Biochemist: The target is a CdiI immunity protein domain-containing protein from Comamonadaceae: MRFELIDHLTKVYFGQDADILFGETGAEIMASYRESSTPAELAALRAEIADYLGSHDDVEAAFARDFPRDYIPEDFGTSAKQFLDSVLAAVQ

The starting nanobody, numbered sequentially along its chain, is: QVQLQESGGGLVQAGGSLRLSCAASGTLPSINIMGWYRQAPGKEREFVAAIASAGRTKYADSVKGRFTISRDNAKNTVYLQMNSLKPEDTAVYYCAVKNAYIETGITDDYWGQGTQVTVSS

Here is the predicted structure of the unmutated complex.
Amino acid sequence: MRFELIDHLTKVYFGQDADILFGETGAEIMASYRESSTPAELAALRAEIADYLGSHDDVEAAFARDFPRDYIPEDFGTSAKQFLDSVLAAVQ
Amino acid sequence: QVQLQESGGGLVQAGGSLRLSCAASGTLPSINIMGWYRQAPGKEREFVAAIASAGRTKYADSVKGRFTISRDNAKNTVYLQMNSLKPEDTAVYYCAVKNAYIETGITDDYWGQGTQVTVSS
Repeated sequence: MRFELIDHLTKVYFGQDADILFGETGAEIMASYRESSTPAELAALRAEIADYLGSHDDVEAAFARDFPRDYIPEDFGTSAKQFLDSVLAAVQ
Repeated sequence: QVQLQESGGGLVQAGGSLRLSCAASGTLPSINIMGWYRQAPGKEREFVAAIASAGRTKYADSVKGRFTISRDNAKNTVYLQMNSLKPEDTAVYYCAVKNAYIETGITDDYWGQGTQVTVSS
């Protein structure tokens, strides 16, 4: 799967139980993600996001189709671009 | 397989307290959620409270400030302390466990048989 890290992040860390498992805010959730990730995995996630953003003319439609999120914290915004930018900022 | 054994239900006057317990048998993955749901006659089952293995909690608005969920990870047991009980808290209370397998994204849900809580006015 070309975008398996984005898929895992959205399915698990931003799934229906995200708030009780990992945190109520996007920042808290990403802190949990970083804690369980190696630097190489974080770099791979950054590369995947860059690839995804560069590979789609309509990122909003593609992301909504490919990686629906059940938990949408306010600090990460509601659009796919806002979300992906916030994830990138959290894993720098 | 996970089996859940609930205890602590009963009849209590309004304003009173009860403490529910639920022990999970079998092996739980390190990441799991234990919780309580309730169902009054003629109504849908509704969420009451949950606690993750890491200790984070969540409460339905109707019980915040009155109910406290806790767990003993060594015993795989979840507790619900119910204070300031009201007649509208009358329901069958179900223990639930959701096992979260982070690597695959798969979850398993297990339910207890339920314990009756009746709050008289």

Structural biologist: All the structures and outcomes here are computed, and none has been checked by experiment.

Biochemist: What does p.Ile102Tyr do in the nanobody's CDR3?

Structural biologist: It ranks lower than the start. Isoleucine rests against the target's Val12, Tyr13 and Phe22, and its backbone hydrogen-bonds to His8. With tyrosine the complex has no reliable pose, so the larger ring may fit poorly in this setting.

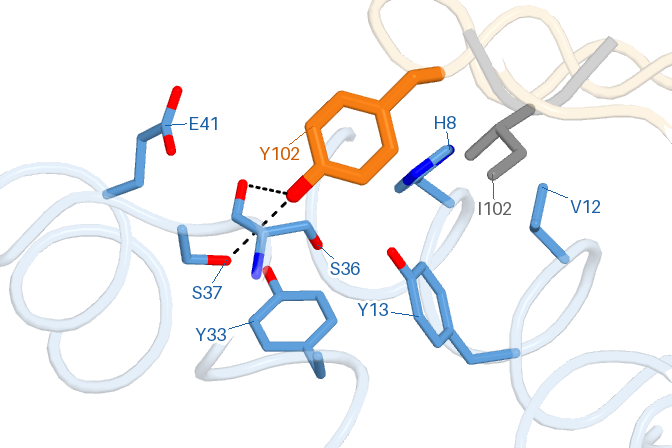
p.Ile102Tyr near target His8, Val12 and Tyr13, with the old side chain gray, the new one orange and target residues blue. Here and below, any dashes link polar atoms that lie close in one sampled model; some don't hold up in repeat predictions, and the text doesn't count them.

Biochemist: And p.Ile33Arg + p.Glu103Lys, in CDR1 and CDR3?

Structural biologist: Predicted binding is essentially unchanged, so the starting design stays. Arg33 keeps isoleucine's contacts with target Ile20 and Leu21 and forms a salt bridge to Asp17. Lys103 pairs with target Glu41, whereas glutamate only grazed His8. The new charge pairs may merely repay the cost of shedding water.

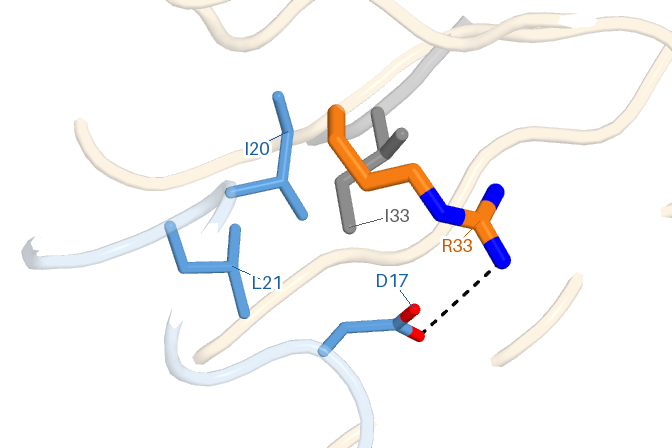
p.Ile33Arg beside target Asp17, Ile20 and Leu21.

Biochemist: What about p.Pro29Leu + p.Ser30Pro in CDR1?

Structural biologist: That comes out ahead and becomes the working design. Neither position touches the target steadily before or after, so contacts don't explain it. Shifting the proline may change the loop's preferred shape.

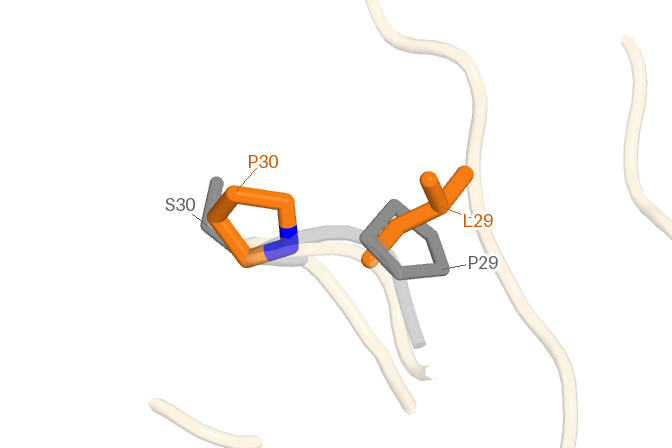
p.Pro29Leu + p.Ser30Pro, with no target residue close enough to draw.

Biochemist: Suppose we add p.Ile33Tyr + p.Ile51Leu + p.Thr57Ile, across CDR1 and CDR2.

Structural biologist: The calculation disfavors it. Tyr33 keeps isoleucine's partners and hydrogen-bonds to target Asp17, but the binder's Lys98 stops packing against that aspartate, and its Ile102 loses target Val12. Position 51 gives up a faint touch on target Ile20, while 57 stays out of contact. No single mutation can be blamed.

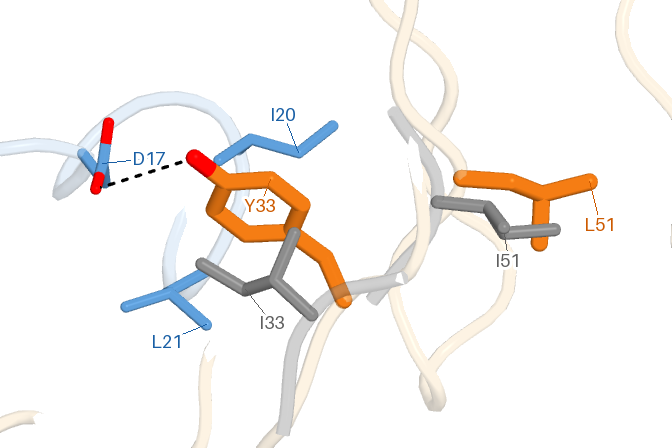
p.Ile33Tyr and p.Ile51Leu, with target Asp17, Ile20 and Leu21.

Biochemist: How does p.Ile102Tyr fare on the working design?

Structural biologist: It ranks lower. Tyrosine lies against target His8 but loses isoleucine's backbone hydrogen bond to it, along with the Val12 and Phe22 contacts. The binder's Lys98 also loses its packing with Asp17, suggesting that CDR3 sits differently.

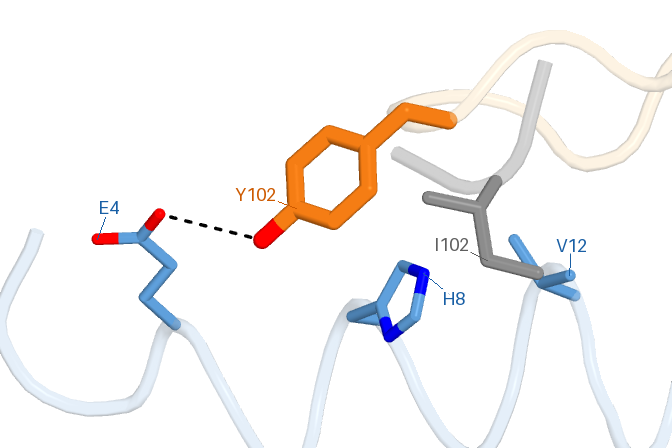
p.Ile102Tyr near target Glu4, His8 and Val12, with the old binder laid onto the new pose.

Biochemist: And p.Ile33Met + p.Gly105Glu, in CDR1 and CDR3?

Structural biologist: Predicted binding is sharply reduced, with no dependable pose. Ile33 had lain against target Asp17, Ile20 and Leu21, and Gly105 had just brushed Val12. A charged side chain beside that valine could be costly, but the mutations aren't separated.

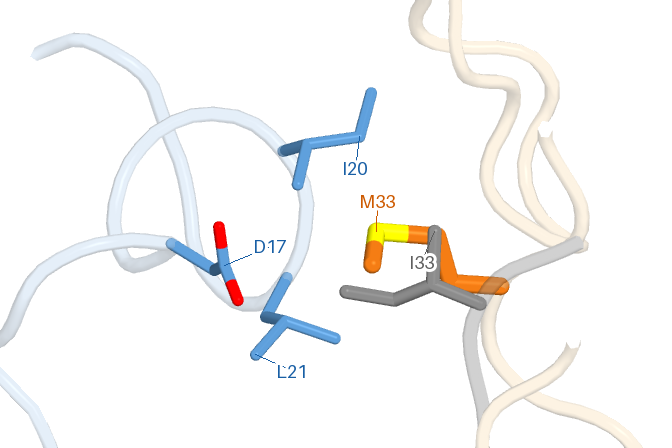
p.Ile33Met with target Asp17, Ile20 and Leu21.

Biochemist: What happens with p.Arg56Leu + p.Gly105Val, in CDR2 and CDR3?

Structural biologist: This mutant falls far behind in the prediction and cannot be placed confidently. Arg56 had stretched along target Ile20, Phe22 and Gly23, hydrogen-bonding to the backbone of Leu21 and Phe22. Leucine's side chain cannot make those bonds, and valine adds bulk at 105; either could matter.

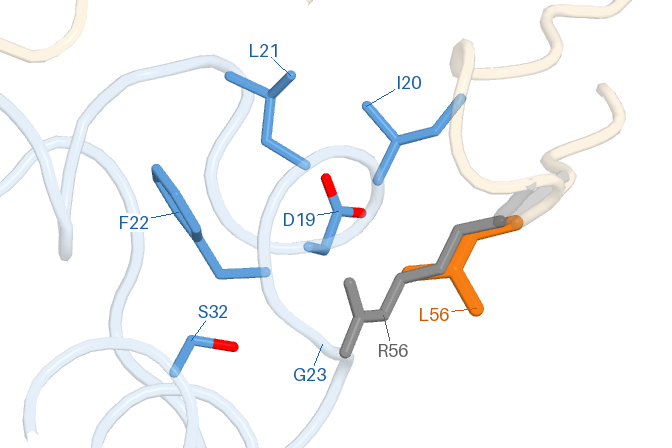
p.Arg56Leu beside the target stretch from Asp19 to Gly23.

Biochemist: How about p.Ala50Lys + p.Glu103Asp, in the same two loops?

Structural biologist: It is predicted to be damaging. Where alanine only skimmed target Ile20, Lys50 presses against it and forms a salt bridge with Asp17. Position 103 still grazes target His8. However, the binder's Arg56 loses its packing with Phe22 and Gly23, which may outweigh the new charge pair.

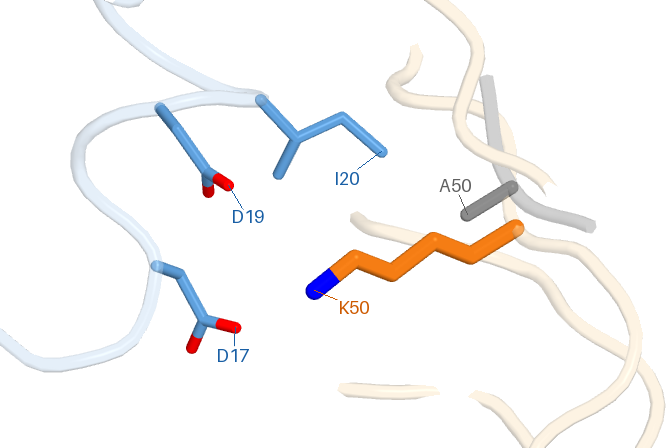
p.Ala50Lys near target Asp17, Asp19 and Ile20.

Biochemist: And p.Lys98Thr + p.Ile102Phe + p.Gly105Asp, all in CDR3?

Structural biologist: It ranks far lower, and no convincing pose emerges. Threonine cannot replace Lys98's salt bridge to target Asp17, phenylalanine enlarges the residue facing Val12 and Phe22, and aspartate puts charge near Val12. Their separate costs are unknown.

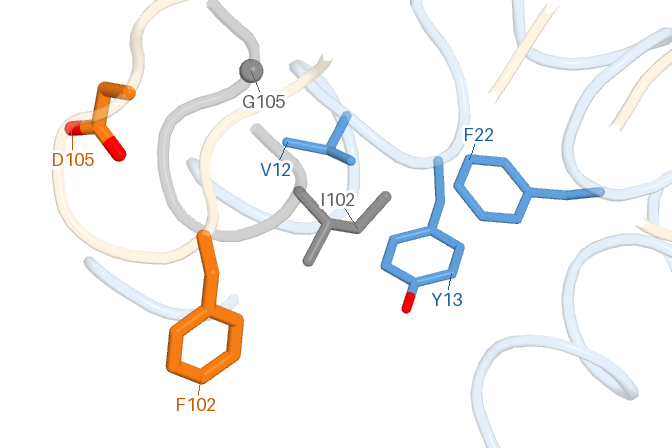
p.Ile102Phe and p.Gly105Asp near target Val12, Tyr13 and Phe22, with the mutant laid onto the earlier design's pose.

Biochemist: What does p.Ala100Met do in CDR3?

Structural biologist: Predicted binding is greatly improved, and this becomes the working design. Alanine made no steady contact, whereas methionine reaches target Leu21. The binder's Ile31 and Ala52 now meet Leu21 too, and its Ile102 trades Val12 for Tyr13. The longer nonpolar side chain plausibly completes a hydrophobic cluster around that leucine.

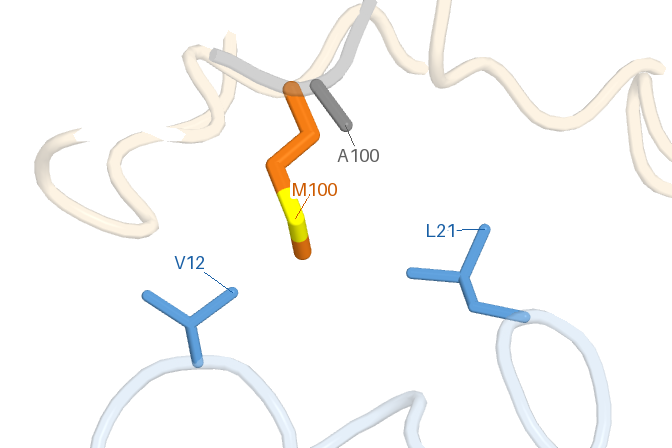
p.Ala100Met with target Val12 and Leu21.

Biochemist: And p.Gly105Pro in that loop?

Structural biologist: The calculation strongly disfavors it. Proline gains contact with target Lys11, but the binder's Ala52 loses Leu21 and its Arg56 loses packing with Phe22. Replacing glycine may reshape CDR3 or push the nanobody out of position.

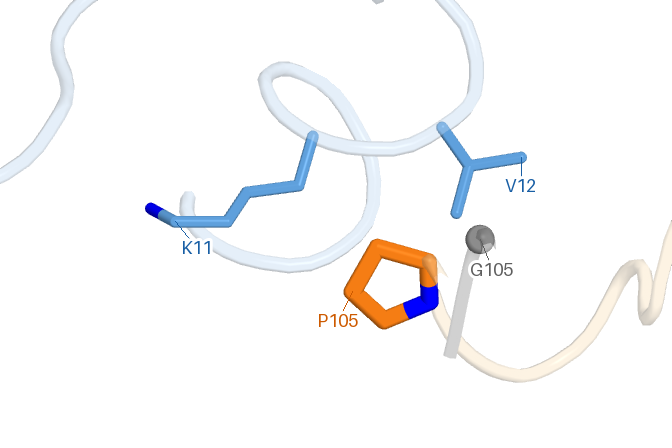
p.Gly105Pro beside target Lys11 and Val12.

Biochemist: What about p.Met100Phe + p.Ile106Tyr, both in CDR3?

Structural biologist: The pair is predicted to be tolerated, without a gain, so Met100 stays. Phenylalanine reaches target Val12 and Phe22 as well as Leu21, while the binder's Ala52 loses Leu21. Position 106 has no steady contact either way. The hydrophobic patch seems to accept a ring without rewarding it.

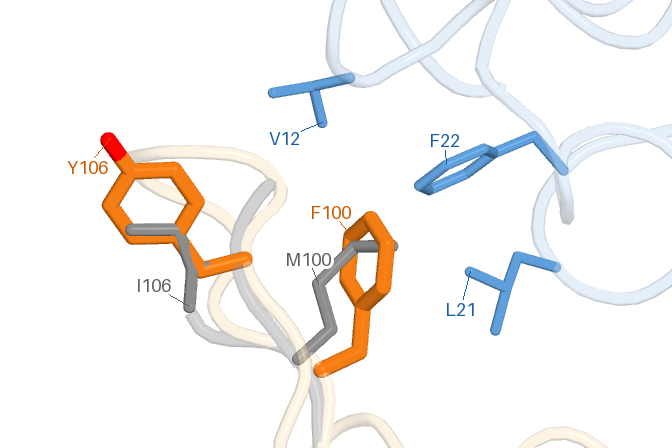
p.Met100Phe + p.Ile106Tyr, with target Val12, Leu21 and Phe22.

Biochemist: And p.Ile31Thr in CDR1?

Structural biologist: It ranks about level and isn't kept. Threonine still touches target Leu21, though the binder's Ile102 loses Tyr13. A smaller branched side chain apparently suffices here.

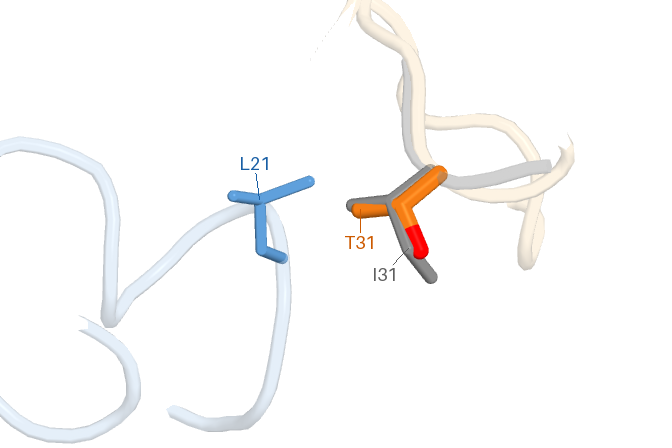
p.Ile31Thr beside target Leu21.

Biochemist: How does p.Gly105Ala fare?

Structural biologist: It comes out behind. Glycine hardly touched target Val12; alanine contacts both it and Lys11, and the binder's Ile102 shifts from Tyr13 to Val12. Since even a methyl group is disfavored, I infer that this position needs glycine's small size or backbone freedom.

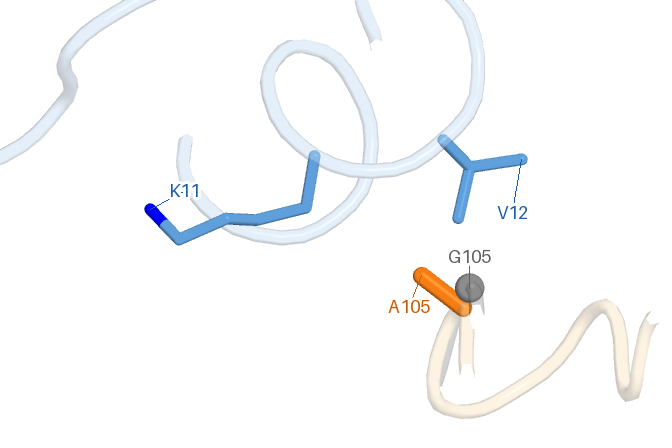
p.Gly105Ala beside target Lys11 and Val12.

Biochemist: What of p.Ala50Leu + p.Arg56His in CDR2?

Structural biologist: Predicted binding is reduced. Leu50 makes fuller contact with target Ile20, and His56 hydrogen-bonds to that residue's backbone. But arginine's bond to the Phe22 backbone is gone, as is its packing with Phe22 and Gly23. Histidine may be too short, though Leu50 could contribute.

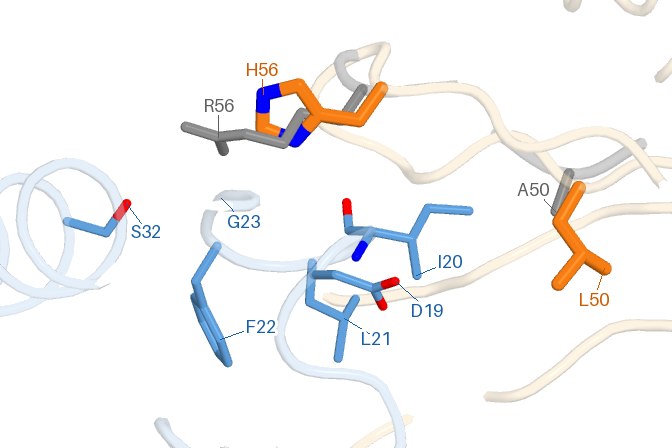
p.Ala50Leu + p.Arg56His along target Asp19 to Gly23.

Biochemist: And p.Arg56Phe alone?

Structural biologist: It ranks lower. The ring covers target Ile20, Leu21, Phe22 and Gly23, but cannot hydrogen-bond to the Phe22 backbone. Every replacement at 56 so far fits the idea that arginine's long reach and polar tip matter together.

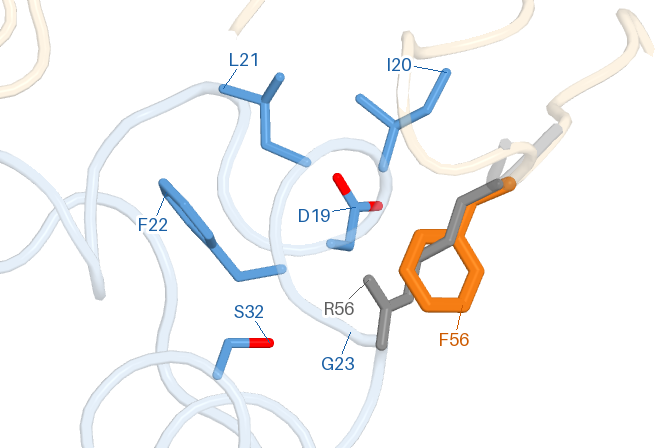
p.Arg56Phe along target Asp19 to Gly23.

Biochemist: What does p.Ala52Pro do in CDR2?

Structural biologist: It is predicted to be very damaging. Proline keeps alanine's contact with target Ile20 but loses Leu21. The binder's Arg56 gives up its packing along Ile20, Phe22 and Gly23 for a backbone hydrogen bond to Ile20 and a salt bridge to Glu24. Proline probably distorts the loop.

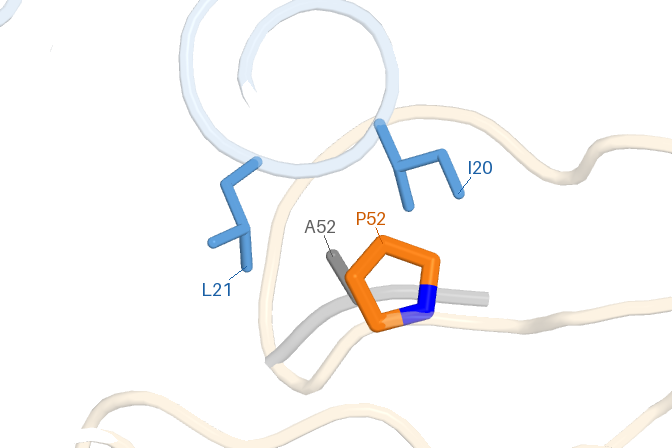
p.Ala52Pro beside target Ile20 and Leu21.

Biochemist: And p.Met100Leu + p.Ile102Tyr + p.Asp108Glu in CDR3?

Structural biologist: The calculation favors it, and it becomes the working design. Tyr102 loses target Phe22 but keeps the backbone bond to His8, nestles against His8, Val12 and Tyr13, and hydrogen-bonds to Tyr13. Leu100 only brushes target Val12 and Leu21, and position 108 stays out of steady contact. Tyrosine alone was disfavored with alanine at 100, so its fit may depend on its neighbors, but no mutant isolates the cause.

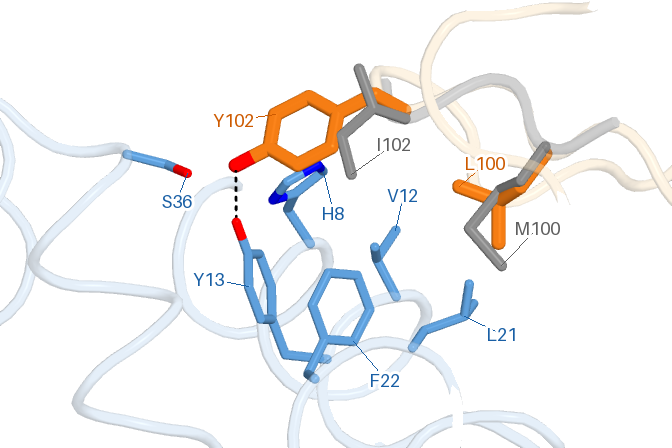
p.Met100Leu and p.Ile102Tyr, with target His8, Val12, Tyr13, Leu21, Phe22 and Ser36.

Biochemist: Which design is best overall?

Structural biologist: That one, which ranks far above the start and has a confidently predicted interface. It carries p.Pro29Leu + p.Ser30Pro + p.Ala100Leu + p.Ile102Tyr + p.Asp108Glu.

Its sequence is: QVQLQESGGGLVQAGGSLRLSCAASGTLLPINIMGWYRQAPGKEREFVAAIASAGRTKYADSVKGRFTISRDNAKNTVYLQMNSLKPEDTAVYYCAVKNLYYETGITEDYWGQGTQVTVSS

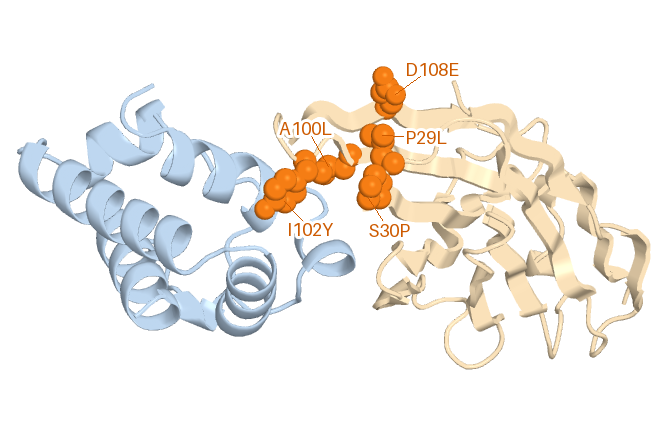
The final complex, with the target pale blue, the binder pale orange and side chains that differ from the start as orange spheres.

Biochemist: So what does this target want from a binder?

Structural biologist: The predictions favor nonpolar cover for its helical Ile20 and Leu21, supplied by binder Ile33, Ala52 and a branched residue at 31, with a hydrophobic side chain larger than alanine at 100. Binder Lys98 and Lys58 pair with target Asp17 and Asp19, though neither was varied alone. Position 56 favors arginine, which combines packing with a hydrogen bond to the target's Phe22 backbone. Position 102 takes isoleucine or, with suitable neighbors, tyrosine against the helical patch around target His8, Val12 and Tyr13, keeping its backbone bond to His8.

The predictions argue against replacing the binder's Gly105 or Arg56 and against proline at 52. Mutants with larger residues at 50 also fall behind, although always with a second mutation. Extra contacts or salt bridges bring no predicted gain when Arg56 loses its hold.